Researcher: The target is a restriction endonuclease subunit S from Pleurocapsales, possibly just one domain of it.

Its sequence is: MSSTPPEINALIKRFNNELDWIEGKATEGLEFIRIVLERFPENPTLVRLFAFLNNAIFFVNLQRSRLQIIVNEIDVIDMASYEEFKEMAEKLDRQLDLILEAKSIFSGIIECLKKLK

The starting design, a 64-residue minibinder, is: PDRREYKKIWKMIELLAEIFDLLIQLDFIESAEDVDPDEAERIEENLEERIRRLRKELREVAAE

Predicted structure:
């Protein structure tokens, strides 16, 4: 029976949790901005925020696709060697670092938007 | 918020959004398969330097 090492499973779970958080906040923001844009369609700041929130959704979808590719590779490896799993874990760690940095930036924008209210 | 704080907050949003866009670009270059490795490294270094400069500016604005 093939099994993925627990540390890799933990990374995958963390990836999904972080991406879900970003997507949820971006989706909430898009719903709010869409309503405001109907009343003020020419406000350039709101248009830029709308574009930014769509970029965040694009980023999430891209990272999910890349994660699925990695998961599929793990299924094919069939525990061929410890070194192969180690390389996959390092790849996931680097991708997670990018996601966490993006989350930090996104969180900063959300906190700024709260101050404008 | 008053007019000065409003401008400060919007400036911070603009800087953060620019950093986010650069992170997306960095991700694209790091995953690119059809780019010369030396050119990719040069582009990555440029993006990282621009991010560092924007983070410094963000800290300066936040401290105002």

What is the site like?

Modeller: It is a mostly helical surface mixing hydrophobic, polar and charged side chains. All structures and outcomes here are computed, and none has been checked by experiment. Each candidate is compared with the parent sequence, meaning the best design so far.

Researcher: What does F20L do?

Modeller: Predicted binding is weaker. Phe20, in the binder's first helix, lies against target Phe52, Ala56, Phe59, Ala102 and Ile105. Leucine no longer reaches Phe59 or Ile105, so it probably fills this hydrophobic patch less well.

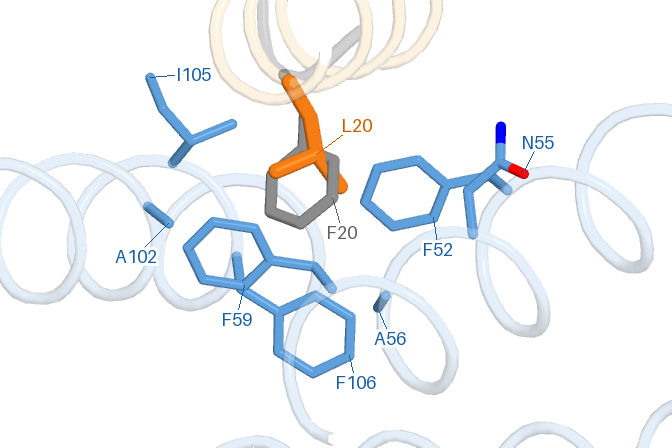
F20L near target Phe52, Phe59 and Ile105, with the old side chain gray, the new one orange and target residues blue. The close-ups each come from a single predicted structure, whose polar contacts are dashed; the text goes by what most predictions agree on, which may be fewer bonds.

Researcher: And L16Q, a turn earlier in that helix?

Modeller: It is predicted to be harmless, but brings no gain and is not kept. Glutamine retains leucine's contacts with target Gly108 and Ile109 while losing Ile105, suggesting that this position tolerates a polar tip.

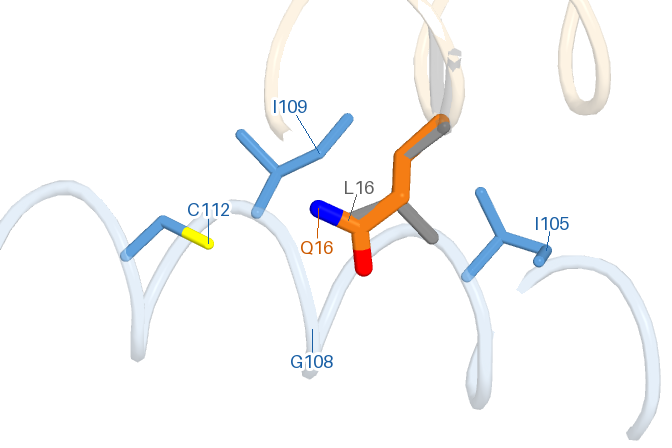
L16Q beside target Ile105, Gly108 and Ile109.

Researcher: What about P1E?

Modeller: That candidate is inferior by the score. Pro1, in the binder's opening loop, only grazes target Lys115 and Leu116, and glutamate makes no lasting contact. Such marginal contacts do not explain the result.

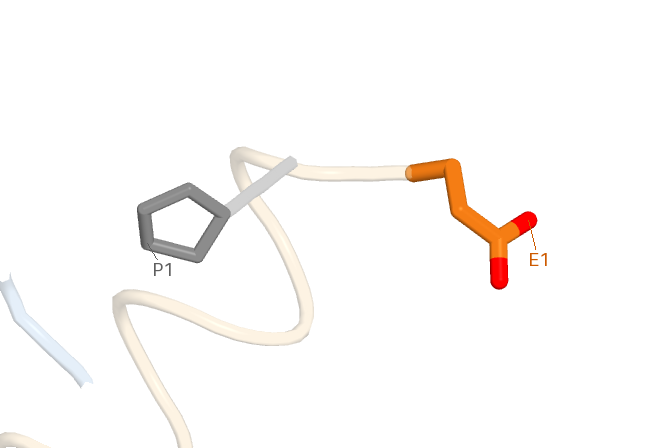
P1E, with the old binder laid onto the new pose and no target residue near enough to draw.

Researcher: How does Y6M+L16I+F20T+D27G fare?

Modeller: Predicted binding is far weaker, and the pose shifts. Binder Met6 still meets target Leu116, but Ile16 loses target Ile105, and Thr20 touches only target Phe106. Glycine removes binder Asp27's hydrogen bond to target Gln63 and salt bridge with Arg66. Lost packing and lost polar bonds may both contribute.

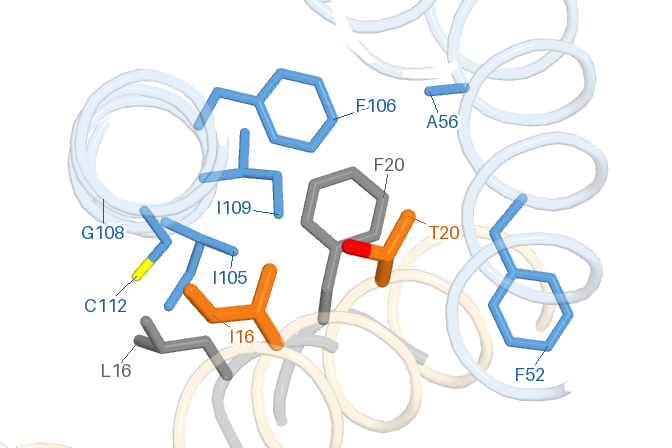
F20T and L16I with target Phe52, Ile105, Phe106 and Ile109.

Researcher: What happens with Y6F+L16I+I19F+R55K?

Modeller: The combination is predicted to be very harmful. In the parent sequence, the first three positions contact target Leu116 or the patch around Ile105, while Arg55, on the binder's second helix, pairs with target Glu101. The candidate cannot be placed reliably, so contacts offer no explanation.

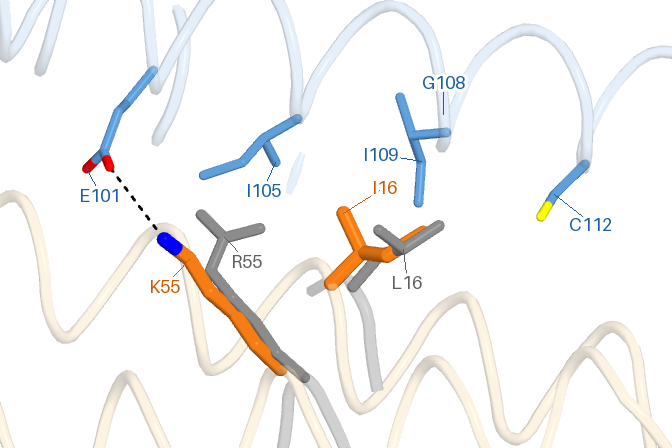
L16I and R55K with target Glu101, Ile105 and Ile109.

Researcher: And F20Y?

Modeller: Predicted binding is essentially unchanged, and the parent sequence stays. Tyrosine keeps target Phe52 and Ile105, trading the other contacts for Phe106 and a hydrogen bond to Asn55. Binder Asp27 loses its bond to target Gln63, so gains and losses may cancel.

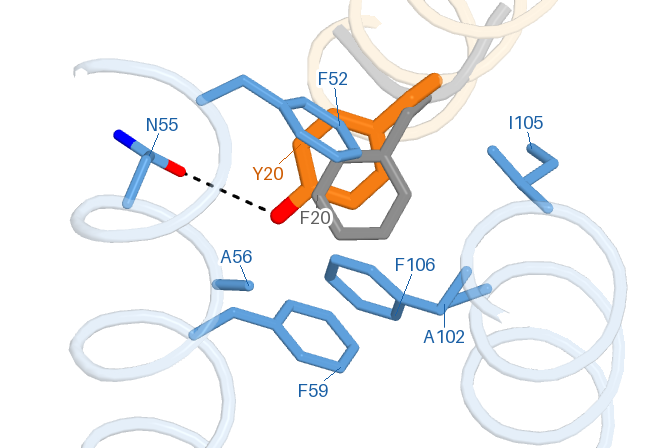
F20Y among target Phe52, Asn55, Ile105 and Phe106.

Researcher: What comes of Y6W+I19G+I24L+F28E?

Modeller: Predicted binding is greatly reduced. Binder Trp6 keeps target Leu116 and Leu24 keeps target Phe59, but Gly19 hardly reaches target Ile105. Binder Glu28 gives up the ring's contacts with target Phe58 and Leu62. Less hydrophobic burial and glycine's tendency to loosen helices are both plausible causes.

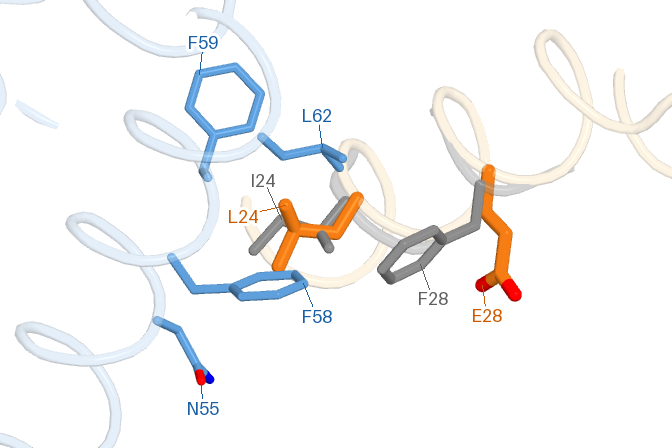
I24L and F28E with target Asn55, Phe58, Phe59 and Leu62.

Researcher: What does A17M do?

Modeller: Predicted binding is stronger, and this becomes the parent sequence. Alanine, midway along the binder's first helix, touches only target Phe52, whereas methionine also reaches Arg48 and Leu49. Its long, flexible side chain probably fills space left empty before. Binder Glu14 also gains a hydrogen bond to target Thr45.

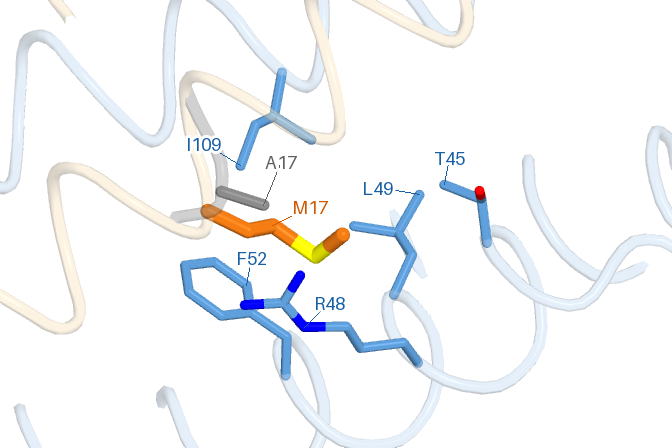
A17M beside target Arg48, Leu49 and Phe52.

Researcher: How about W10H+M17D+I19S+F20L?

Modeller: Together they are predicted to be harmless, though they are not carried forward. Binder Trp10's broad packing shrinks to histidine's contacts with target Pro44 and Thr45, while Ser19 keeps target Ile105 and Leu20 keeps target Phe52. In a shifted pose, binder Asp17 forms a salt bridge with target Arg48, and His10 hydrogen-bonds to target Thr45. These polar links may offset lost packing.

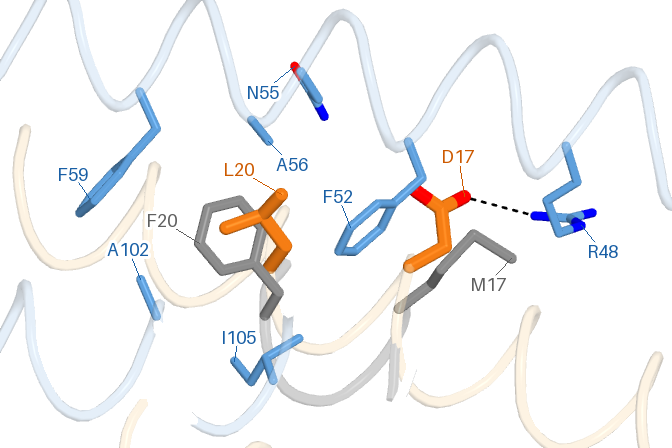
F20L and M17D with target Arg48, Phe52, Asn55 and Ala56.

Researcher: And S31H, farther along the first helix?

Modeller: Predicted binding is about the same, so serine stays. It hydrogen-bonds to target Arg66, whereas histidine rests against Arg66 and bonds to target Gln95. That looks like an even exchange.

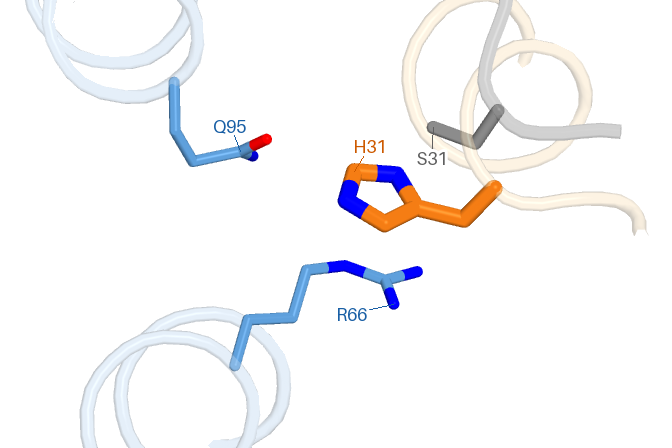
S31H with target Arg66 and Gln95.

Researcher: What about E14A+L16N+M17F+D21A?

Modeller: This candidate is far inferior by the score. The alanines remove binder Glu14's hydrogen bond to target Thr45 and binder Asp21's salt bridge with target Arg48. Phe17 touches only target Phe52, and Asn16 loses target Gly108. A poorer fit around Arg48 may be responsible, but no single edit can be blamed.

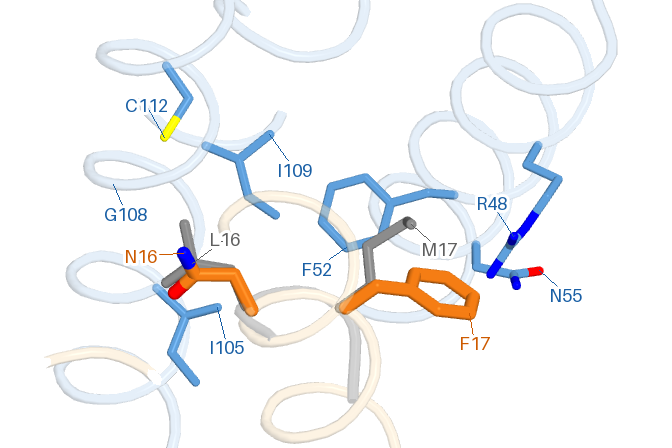
M17F and L16N with target Arg48, Phe52, Gly108 and Ile109.

Researcher: How does W10F+L16Q+F20Q+S31H fare?

Modeller: Predicted binding is improved, and all four edits enter the parent sequence. Binder Phe10 keeps tryptophan's contacts with target Phe40, Asn43, Thr45, Leu46 and Leu116, losing Val36. Gln16 preserves leucine's contacts, and Gln20 retains only target Phe52 and Phe106. Binder His31 bonds to target Gln95, while Asp27 regains its bond to target Gln63. This polar network may help, but L16Q and S31H are each neutral alone, and the other edits are not isolated.

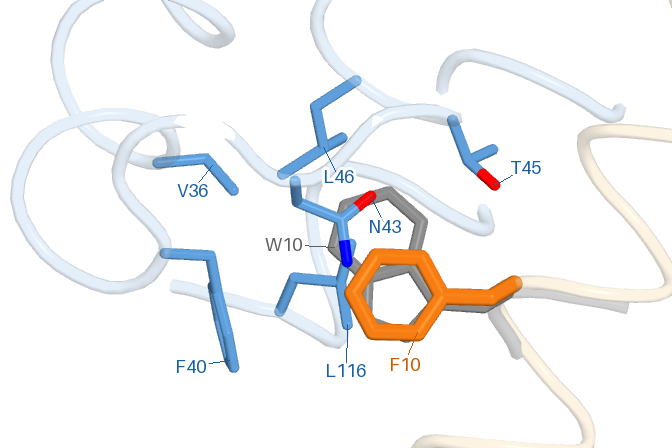
W10F among target Val36, Phe40, Asn43, Thr45, Leu46 and Leu116.

Researcher: What happens with E14N+L23F+D27T+E30A?

Modeller: Predicted binding is much weaker. Binder Asn14 still bonds to target Thr45, Phe23 adds target Leu98, and Ala30 loses only glancing contacts. Thr27, however, lacks aspartate's salt bridge with target Arg66 and hydrogen bonds to Gln63 and Gln95. That is the likeliest cause, although the edits come together.

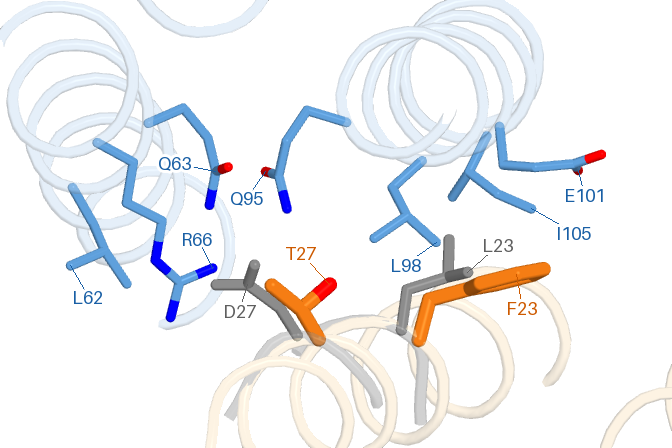
D27T and L23F with target Gln63, Arg66, Gln95 and Leu98.

Researcher: And D27H alone?

Modeller: It is predicted to be harmful. Histidine touches target Leu98 and hydrogen-bonds to Arg66, but the salt bridge and the bonds to the target glutamines disappear. This suggests that a compact, negatively charged side chain suits the spot.

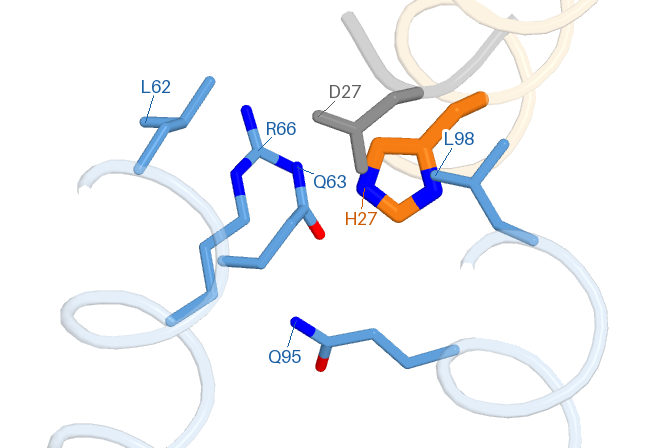
D27H beside target Gln63, Arg66, Gln95 and Leu98.

Researcher: What does Q20K do?

Modeller: Predicted binding is reduced. Lysine keeps target Phe52 and Phe106 and even adds Phe59 and Ala102. Placing a positive charge in these hydrophobic surroundings probably costs more than the added packing returns.

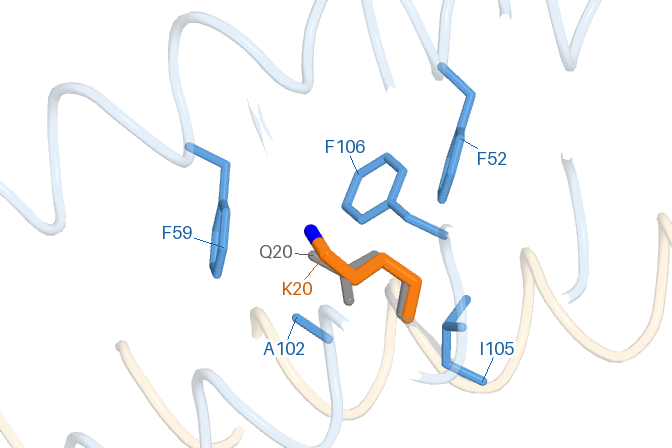
Q20K among target Phe52, Phe59, Ala102 and Phe106.

Researcher: How about E14Q+Q16K+D27T+R55Y?

Modeller: By the score, it is inferior. Binder Gln14 loses the bond to target Thr45, and Lys16 swaps target Ile105 for Cys112. Binder Thr27 and Tyr55 make hydrogen bonds in place of the salt bridges to target Arg66 and Glu101. Losing aspartate's charge may again matter, though that is not isolated here.

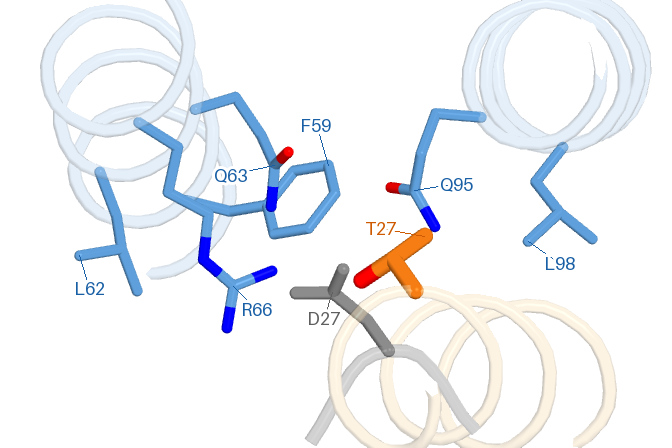
D27T with target Phe59, Arg66 and Leu98.

Researcher: What comes of Y6G+E14Q+I24A+R55Q?

Modeller: Predicted binding is effectively unchanged, and the parent sequence stands. Binder Gly6 loses target Phe40 and Leu116, and Ala24 loses target Phe59. Gln14 keeps the bond to target Thr45, while binder Gln55 replaces the salt bridge to target Glu101 with a hydrogen bond. The lost contacts may be dispensable, or offset by gains such as binder Asp21 pairing with target Arg48.

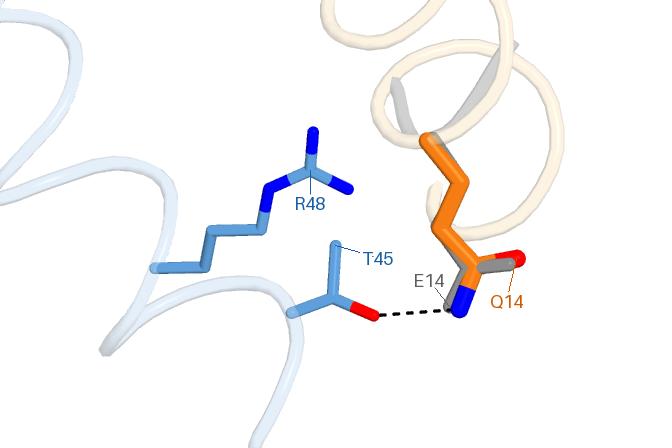
E14Q beside target Thr45 and Arg48.

Researcher: And F10D+M17Y+H31Y+R55Q?

Modeller: This set is predicted to be very harmful, and no dependable pose emerges. Aspartate would put a charge where binder Phe10 meets target Phe40, Leu46 and Leu116. That is plausibly costly, but without new contacts it remains a guess.

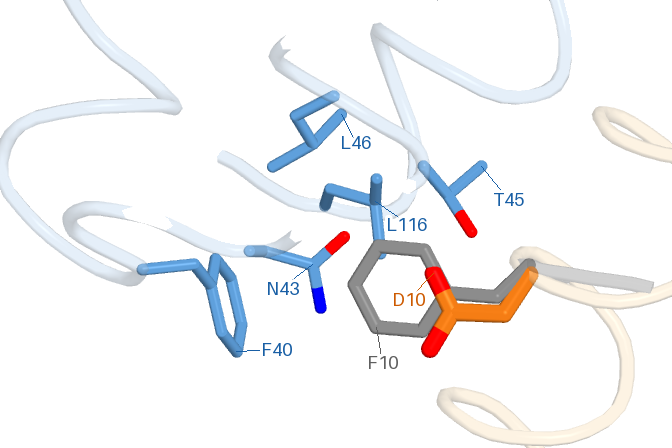
F10D with target Phe40, Leu46 and Leu116, the candidate laid onto the parent sequence's pose.

Researcher: What about E14R?

Modeller: It is predicted to be harmless and is not adopted. Arginine loses glutamate's hydrogen bond and only brushes target Thr45 and Arg48. Binder Asp21 gains a salt bridge with Arg48, which may compensate.

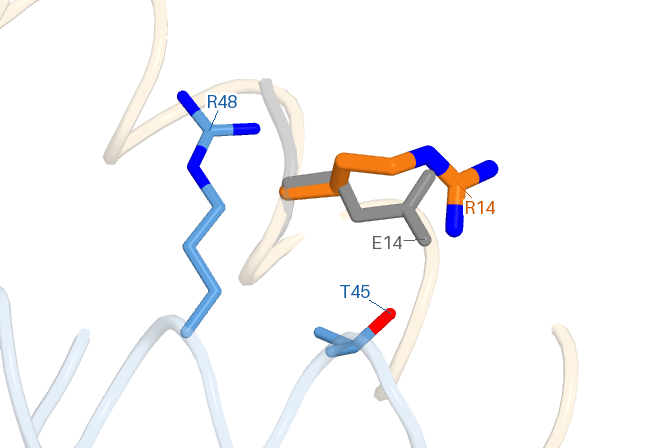
E14R beside target Thr45 and Arg48.

Researcher: Which design is best overall?

Modeller: The one carrying W10F+L16Q+A17M+F20Q+S31H. It is far superior to the start by the score, and its interface is predicted with confidence.

Its sequence is: PDRREYKKIFKMIELQMEIQDLLIQLDFIEHAEDVDPDEAERIEENLEERIRRLRKELREVAAE

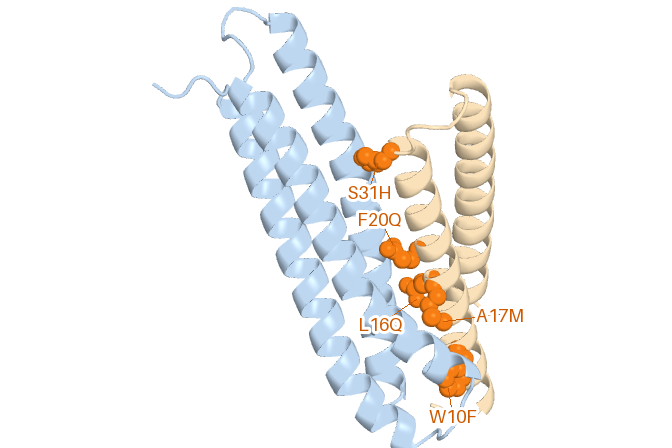
The final complex, with the target pale blue, the binder pale orange and side chains that differ from the start as orange spheres.

Researcher: So what does this target want from a binder?

Modeller: The predictions favor one helix carrying a hydrophobic stretch followed by a polar cluster. Binder Phe10 sits by target Phe40, Leu46 and Leu116, while binder Ile9, Met12 and Ile13, never edited, cover target Cys112. Position 17 favors long, flexible methionine against target Arg48, Leu49 and Phe52, the only edit predicted to be helpful alone. Farther along, binder Asp27 supplies a short acid for target Arg66, Gln63 and Gln95, with binder His31 alongside.

Binder position 20 accepts an aromatic ring or, in the final combination, neutral glutamine. Positions 14 and 16 are more forgiving, and positions 6, 24 and 55 tolerate smaller residues in one combination.

The predictions disfavor replacing Asp27, putting lysine at position 20, making F20L alone in the starting design, and opening the chain with glutamate. They also suggest that matching the local chemistry matters more than simply adding contacts.